The target is an antibiotic biosynthesis monooxygenase from Cytophagales: MSIQVFTVASLEAKEGKLEELKQILVGLAEKTRQEKGNIEYLIIEDPSKPHSLFSIEKWENEEAESKHWKTPHLKDTLAKAEGLLAGEPTMHINKGNLLF

The starting binder is an antibody Fv: VH: QVQLVQSGAEVKKPGASVKVSCKASGYLNILAGISWVRQAPGQGIEWMGWIMFNIDDANYAQKVQGRVTMTTDRSTSTAYMDLRSLRSDDTAVYYCARDTGYDFKRGSFHNAMDVWGQGTTVTVSS VL: DVVMTQSPLSLPVTLGQPASISCRSSQSLVDSDGISLLNWFQQRPGQSPRRLIYKASNRDSGVPDRFSGSGSGTDFTLKISRVEAEDVGFYYCMQSLQLPLTFGGGTKVEIK

Predicted complex (target, then binder):
Amino acid sequence: MSIQVFTVASLEAKEGKLEELKQILVGLAEKTRQEKGNIEYLIIEDPSKPHSLFSIEKWENEEAESKHWKTPHLKDTLAKAEGLLAGEPTMHINKGNLLF
Amino acid sequence: QVQLVQSGAEVKKPGASVKVSCKASGYLNILAGISWVRQAPGQGIEWMGWIMFNIDDANYAQKVQGRVTMTTDRSTSTAYMDLRSLRSDDTAVYYCARDTGYDFKRGSFHNAMDVWGQGTTVTVSS
Amino acid sequence: DVVMTQSPLSLPVTLGQPASISCRSSQSLVDSDGISLLNWFQQRPGQSPRRLIYKASNRDSGVPDRFSGSGSGTDFTLKISRVEAEDVGFYYCMQSLQLPLTFGGGTKVEIK
């Protein structure tokens, strides 16, 4: 069985930049869902954290998730996000066999 | 916070290779990278290159281009610097240092080298 | 490559007196937001470098307030308002505006 990858990333927008960041991340998600080995790529907001956006991701294996970081659309997204983030993004990664 | 712990001292002969490790403990930003620098005895600091942990895309100083490979292992949060075809003038203390705040549009660093490893002495002698 | 020039190369100082180190870059270090990407490092004998100042004037956490950075563009200064014995060592400036990252030649601070 291959090791699947489950990722939650958190991004915080600078004041006045949330809507622009949303558009950029939705565009990223659209392209990412077309990558080989991406099972899920969600962009969500949490009403209790009004300037934050989150990605919830599922990848078939470590290779697929690693290749995602090298894609032109991720690099383009990071360039477009320049000046929109209040701080460094954070990420939690869990790797394992899916039980359920 | 983040600590960088490097592998131990190495003694090598000319023509050999050395691989220095740099393990990050504590939280690393997802866009964090590692710069490698070296300092020859009694000399200043020379930047050798850098690599991002999550993007396996290294950039090397021209002086060492072709002799150095920088890699990462995300599962252990460890960066590696492999320097080949060693010469006596490669004798130095090698440091890793964390880089953050990379501007992908301009290639600049807003928070370069804020945390340093303890250094790895590499001695190249016949 | 951006060339970084430090002066003086050696700086003997009297305890309790101020010290000043100059760093000049061969081109402007100002980024698109008007921020000068100039860093200062201290290296005590036998130790790893430690960053003191980033973005020309921002003191890192845990760095005593007797250290201050100033300057913009191409000319930068690190000041120690009252030199203490533990301030002995080498000081380096470094630009992080563009690759390759480049250091000044260093300034040795010692107590006379």
């Amino acid at each position: 069985m291959s090791i699947q990858v489950f990722t939650v990333a958190s991004l915080e927008a600078k004041e006045g930049k949330l809507e622009e960041l949303k558009q950029i991340l939705v565009g990223l998600a659209e392209k990412t869902r077309q990558e080989k080995g991406n099972i899920e790529y969600l962009i969500i907001e949490d009403p209790s954290k009004p300037h934050s956006l989150f990605s919830i991701e599922k990848w078939e294996n470590e290779e697929a998730e690693s290749k995602h970081w090298k894609t032109p659309h991720l690099k383009d997204t990071l360039a477009k996000a320049e000046g929109l983030l209040a701080g460094e993004p954070t990420m939690h990664i869990n790797k394992g066999n899916l039980l359920f | 916070q983040v600590q960088l712990v490097q592998s131990g001292a190495e003694v090598k002969k000319p023509g050999a290779s050395v691989k220095v490790s740099c393990k990050a403990s504590g939280y690393l930003n997802i866009l964090a990278g590692i710069s490698w620098v070296r300092q020859a005895p009694g000399q200043g600091i020379e930047w050798m290159g850098w690599i991002m942990f999550n993007i396996d895309d290294a950039n090397y100083a021209q002086k060492v281009q072709g002799r150095v490979t920088m890699t990462t292992d995300r599962s252990t949060s460890t960066a590696y610097m492999d320097l080949r075809s060693l010469r006596s003038d490669d004798t130095a203390v090698y440091y890793c240092a964390r880089d953050t705040g990379y501007d992908f549009k301009r290639g600049s660093f807003h928070n370069a080298m804020d945390v340093w490893g303890q250094g790895t002495t590499v001695t190249v002698s016949s | 490559d951006v060339v970084m020039t430090q002066s003086p190369l050696s700086l003997p100082v009297t305890l309790g007196q101020p010290a000043s180190i100059s760093c000049r870059s061969s081109q402007s270090l100002v980024d698109s937001d008007g921020i000068s990407l100039l860093n200062w490092f201290q290296q005590r004998p036998g130790q790893s470098p430690r960053r003191l100042i980033y973005k020309a004037s921002n003191r890192d956490s845990g760095v005593p307030d007797r250290f201050s950075g100033s300057g913009s563009g191409t000319d930068f200064t690190l000041k120690i308002s009252r030199v203490e014995a533990e301030d002995v060592g080498f000081y380096y400036c470094m630009q992080s505006l563009q690759l390759p990252l480049t250091f000044g030649g260093g300034t040795k601070v010692e107590i006379k």

The site combines a helical face of the target, including W69, K75 and L78, with a loop-to-strand stretch from E88 to M91. The heavy chain makes the starting contacts, and numbering runs sequentially along each chain. Nothing here is measured: structures and outcomes alike are computed. Each design mutates the working design, meaning the best so far, and replaces it only by improving on it.

Is predicted binding lower or higher after heavy-chain Y27E/N54G/D56S? Lower. Y27 in CDR-H1 rests on target T90, while in CDR-H2, N54 lies against target W69 and D56 grazes target K70. The mutant cannot be placed reliably. Losing an aromatic ring and a side chain beside W69 may cost packing, but the three effects can't be separated.

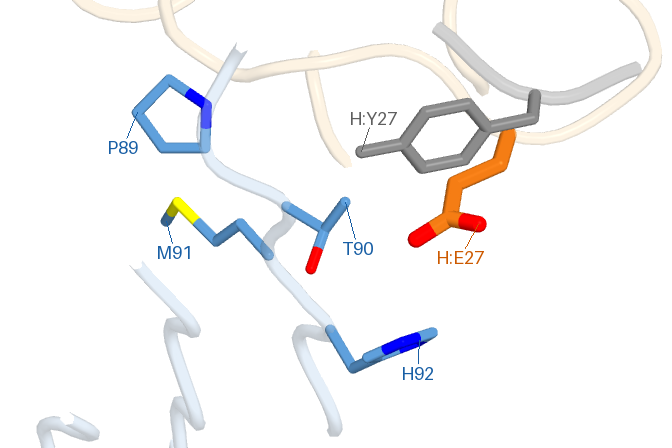
Heavy-chain Y27E near target T90 and M91, with the old side chain in gray, the new one in orange and target residues in blue. Dashes in these pictures mark polar contacts in a single prediction; only those that persist from model to model count as bonds in the text.

Following heavy-chain Y102F/K105E/H110R, how does the binder compare with the working design? It is predicted to bind worse, again with no dependable pose. These CDR-H3 residues contribute little directly: Y102 brushes target E82, K105 brushes target A79, and H110 has no lasting contact. A glutamate at 105 could repel nearby E82, though that is a guess.

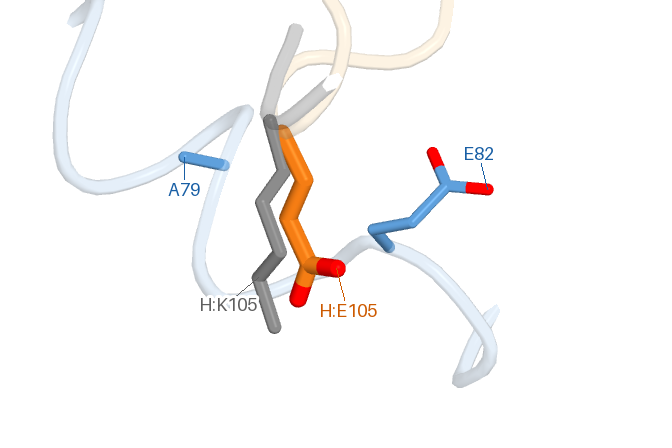
Heavy-chain K105E near target A79 and E82, with the variant laid onto the earlier design's pose.

Is the heavy-chain L28N/D103S variant predicted to bind more tightly? Yes, and it becomes the working design. Where L28 had no steady contact, N28 sits against target T90 and forms a backbone-to-backbone hydrogen bond with target M91. Heavy-chain I30 gains a similar bond to target P89, so CDR-H1 now pairs with the strand edge.

In CDR-H3, S103 replaces a like-charge encounter with target E82 by a hydrogen bond, and the heavy-chain K105 backbone bonds to E82 too. Either mutation could account for the gain.

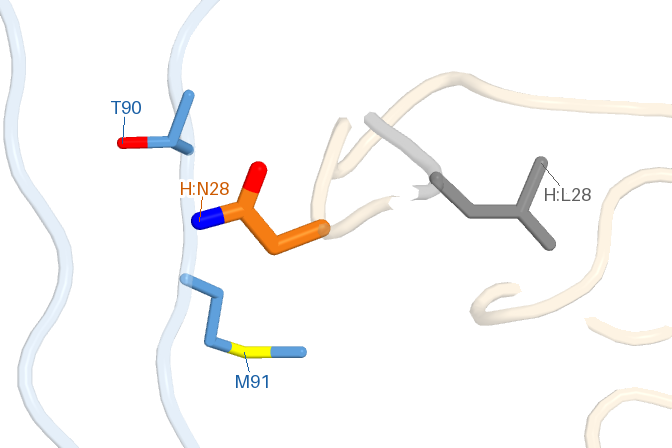
Heavy-chain L28N beside target T90 and M91.

If we make heavy-chain I30K/N54T/I55M, do we lose affinity? Yes, predicted affinity falls. I30 nestles among target W69, P89, T90 and M91, whereas K30 only skims target I93, and heavy-chain N28 loses its hold on the strand. T54 keeps the W69 contact, and M55 settles against target W69 and K75. The likeliest cause is a charge at the largely nonpolar spot that I30 fills.

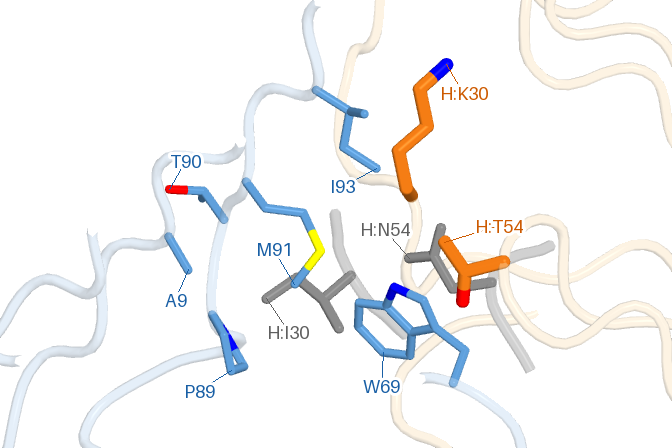
Heavy-chain I30K/N54T with target W69, P89, T90, M91 and I93.

Does heavy-chain N29D lower or raise predicted binding? It lowers it. N29 packs against target E88 and hydrogen-bonds to it, while D29 keeps only glancing contacts. The side chains are nearly the same shape, so the cost probably comes from trading a hydrogen-bond donor for a negative charge beside a glutamate.

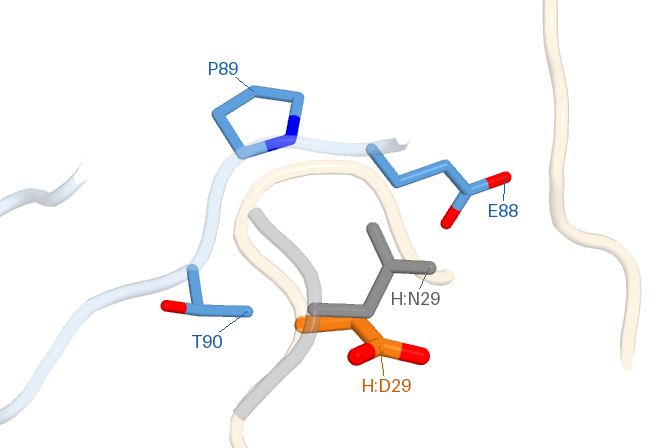
Heavy-chain N29D near target E88, P89 and T90.

How does heavy-chain L31D/D57N/G101R compare with the working design? It is predicted to bind far worse, and no reliable pose emerges. L31 lies against target L78 and P89, a poor setting for aspartate. D57N removes the charge behind a salt bridge to target K75. G101 bonds to target E88 through its backbone, and arginine may not fit there. Any of these could contribute.

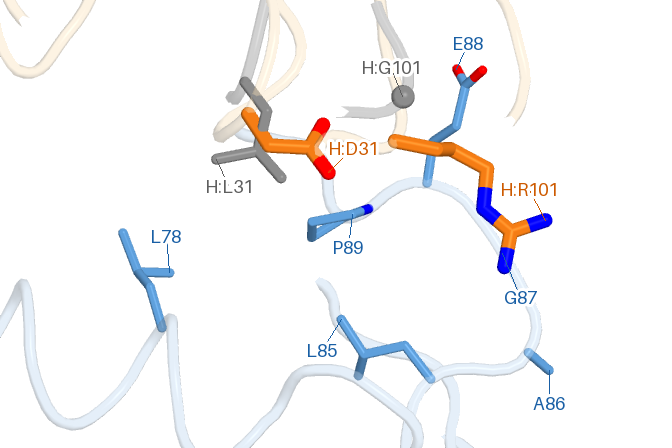
Heavy-chain G101R/L31D with target L78, E88 and P89.

Does heavy-chain I30V/L31P give a tighter predicted complex? No, a much weaker one, with no trustworthy pose. Both new residues are nonpolar, so hydrophobicity alone seems insufficient. Valine offers less surface to target W69 and its neighbors, and proline may distort the loop that pairs with target P89 and M91.

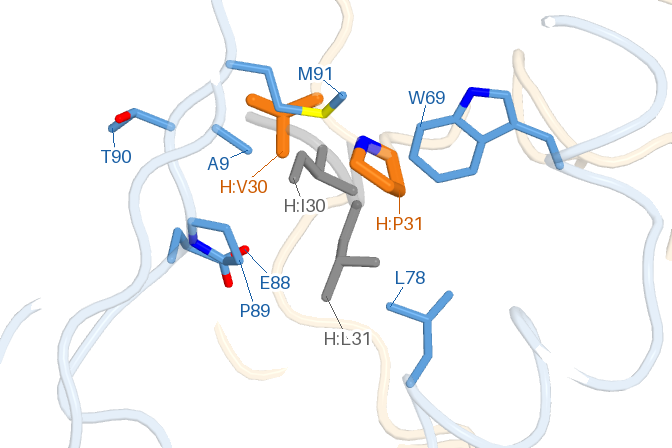
Heavy-chain I30V/L31P with target W69, L78, P89 and M91.

Does heavy-chain A58T cost any predicted affinity? No, we gain some, and the mutation is kept. Neither residue at this CDR-H2 position makes steady contact with the target. New packing appears elsewhere, with heavy-chain I30, I55 and framework R74 meeting target L78, K75 and W69, respectively. The effect seems indirect, perhaps a shift in how the loop sits.

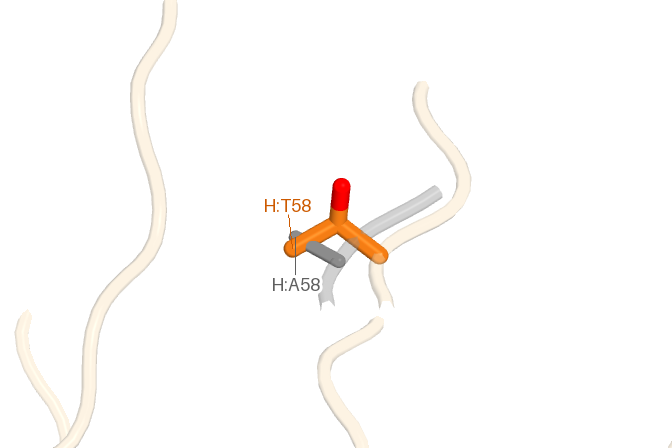
Heavy-chain A58T, with no target residue close enough to draw.

Is predicted binding lower or higher with heavy-chain A32G/I55L? Higher, so both carry forward. I55 packs only against target K75, but L55 also reaches W69 and L78. Leucine branches farther from the backbone, which may suit this patch. Position 32 stays off the target, and its share is unknown. The gain comes despite heavy-chain D56 losing packing against target K70 and heavy-chain T100 losing a hydrogen bond to target E88.

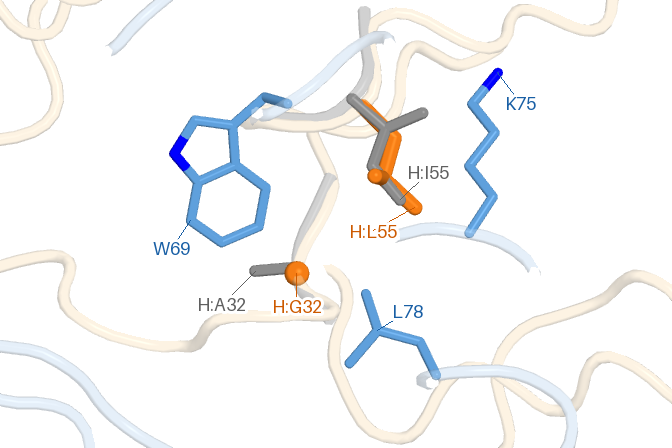
Heavy-chain I55L/A32G with target W69, K75 and L78.

Following heavy-chain N29L/T100I and light-chain L99N, how does the binder compare? It is predicted to bind better, and all three join the working design. I100 in CDR-H3 packs against target E88, which T100 was only grazing; a glutamate's methylene groups can support such nonpolar contact. Heavy-chain position 29 touches lightly before and after, and light-chain position 99 has no steady contact. I100 is the visible change, though it isn't tested alone.

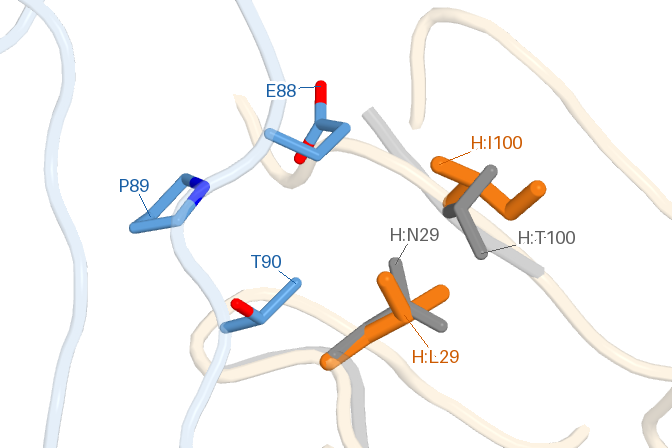
Heavy-chain N29L/T100I near target E88, P89 and T90.

Is heavy-chain N28L/L29N expected to bind more tightly? No, more weakly. Restoring these starting residues removes position 28's contacts with target T90 and M91, along with the backbone bond from heavy-chain I30 to target P89. Heavy-chain Y27 moves onto T90 and M91, apparently without making up the loss. Position 29 remains peripheral, which points to N28 as a support for the strand pairing.

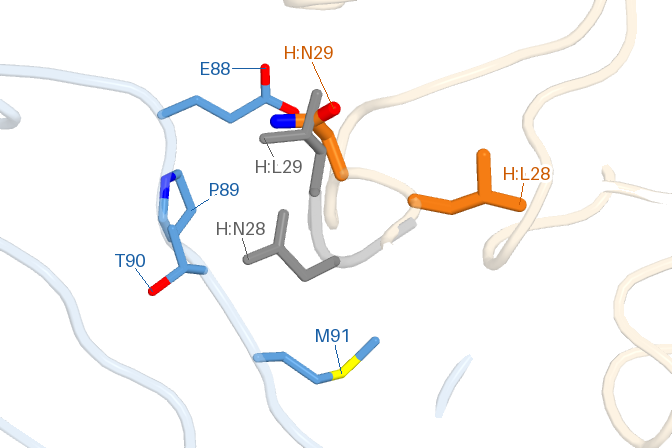
Heavy-chain N28L/L29N alongside target E88 through M91.

If we make heavy-chain N28D/S103K, does predicted affinity drop? Yes, sharply. D28 retains the contacts with target T90 and M91. K103 packs against target E82 but, despite its opposite charge, forms no salt bridge and loses serine's hydrogen bond. Heavy-chain K105 also stops packing there. Lysine may be too bulky, or the new charge at 28 may be costly; the contacts don't fully explain so large a fall.

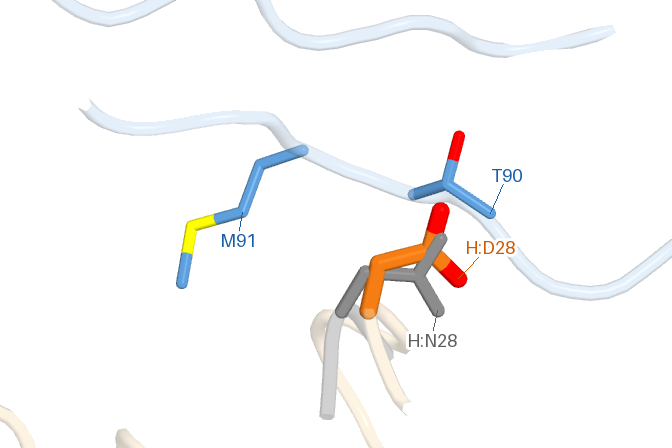
Heavy-chain N28D beside target T90 and M91.

Is predicted binding lower or higher after heavy-chain N28P/D56Q? Essentially the same, so the working design stands. P28 loses the packing against target T90 but keeps the backbone bond to M91, presumably through its carbonyl. Q56 gives up the salt bridge that D56 now makes with target K70. Unless the mutations offset each other, neither lost contact is crucial.

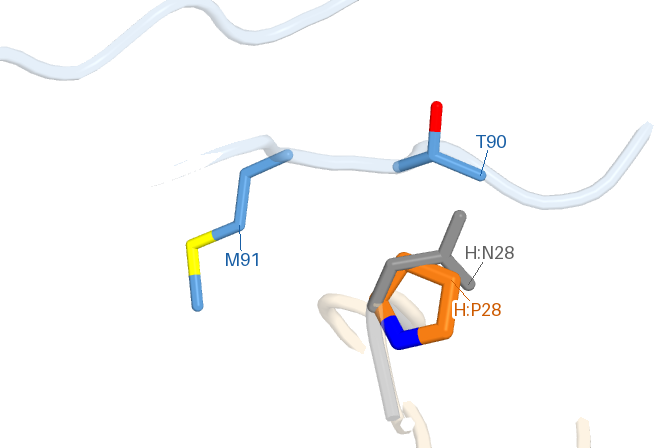
Heavy-chain N28P beside target T90 and M91.

How does heavy-chain L31P/D57L/F104L measure up against the working design? It is predicted to bind far worse and cannot be placed with confidence. The mutations remove the leucine on target L78 and P89, the charge facing target K75, and the aromatic ring on target L78 and A79. Proline at 31 has now featured in two large losses, though never alone.

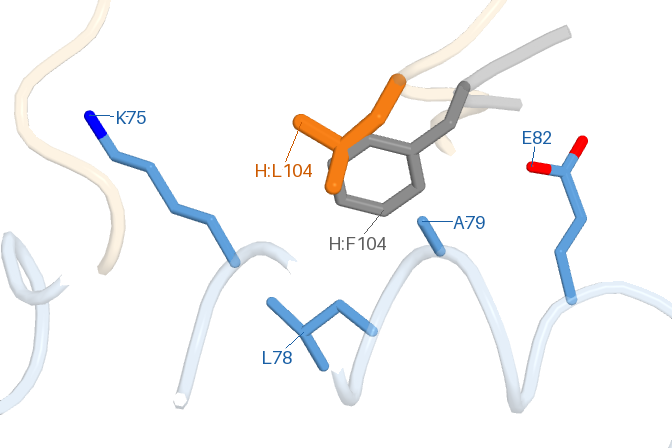
Heavy-chain F104L with target K75, L78, A79 and E82.

Does heavy-chain I30E/D56I tighten predicted binding? No, it weakens it greatly. E30 leaves target W69, L78 and P89 to lie against M91 and I93, and both backbone-to-backbone bonds from CDR-H1 disappear. I56 exchanges the salt bridge with target K70 for packing on W69. Since that bridge seemed dispensable earlier, the charge at 30 is the stronger suspect.

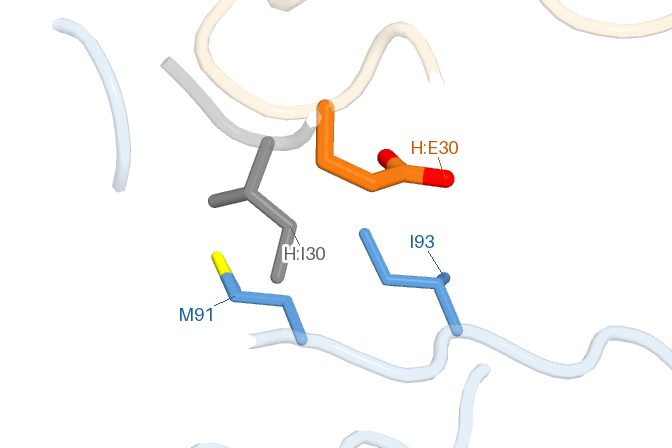
Heavy-chain I30E near target M91 and I93, with the old binder laid onto the new pose.

The best design overall carries heavy-chain L28N/N29L/A32G/I55L/A58T/T100I/D103S and light-chain L99N. It has a confidently modelled interface and is predicted to bind far better than the start.

Its sequence is: VH: QVQLVQSGAEVKKPGASVKVSCKASGYNLILGGISWVRQAPGQGIEWMGWIMFNLDDTNYAQKVQGRVTMTTDRSTSTAYMDLRSLRSDDTAVYYCARDIGYSFKRGSFHNAMDVWGQGTTVTVSS VL: DVVMTQSPLSLPVTLGQPASISCRSSQSLVDSDGISLLNWFQQRPGQSPRRLIYKASNRDSGVPDRFSGSGSGTDFTLKISRVEAEDVGFYYCMQSLQNPLTFGGGTKVEIK

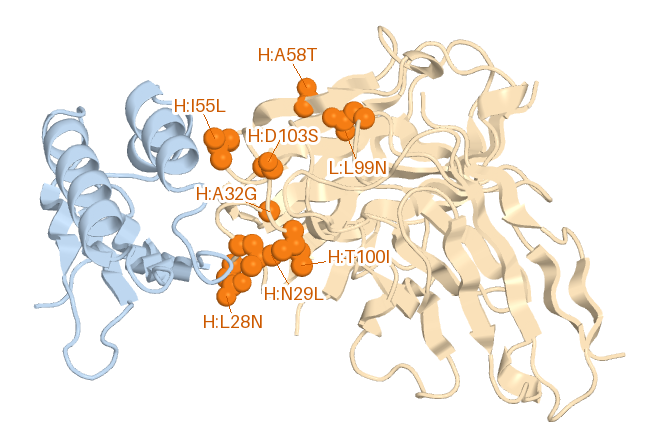
The final complex, with the target in pale blue, the binder in pale orange and side chains that differ from the start as orange spheres.

So what does this target want? The predictions favor nonpolar side chains over target W69, L78 and P89, supplied by heavy-chain I30, L31 and L55, with F104 covering target L78 and A79. They also favor CDR-H1 pairing its backbone with target P89 and M91. Asparagine at heavy-chain 28 supports this, and proline appears tolerable.

Around that core, the favored design offers target E82 a small hydrogen-bonding partner in heavy-chain S103, and meets target E88 with heavy-chain I100 and H110. Heavy-chain D57 and R74 form salt bridges with target K75 and E65. Away from the contacts, threonine is preferred to alanine at heavy-chain 58.

The predictions argue against aspartate at heavy-chain 29, beside target E88. With less certainty, since these mutations come in groups, they also disfavor either charge at heavy-chain 30, aspartate or proline at 31, and aspartate or lysine at 103.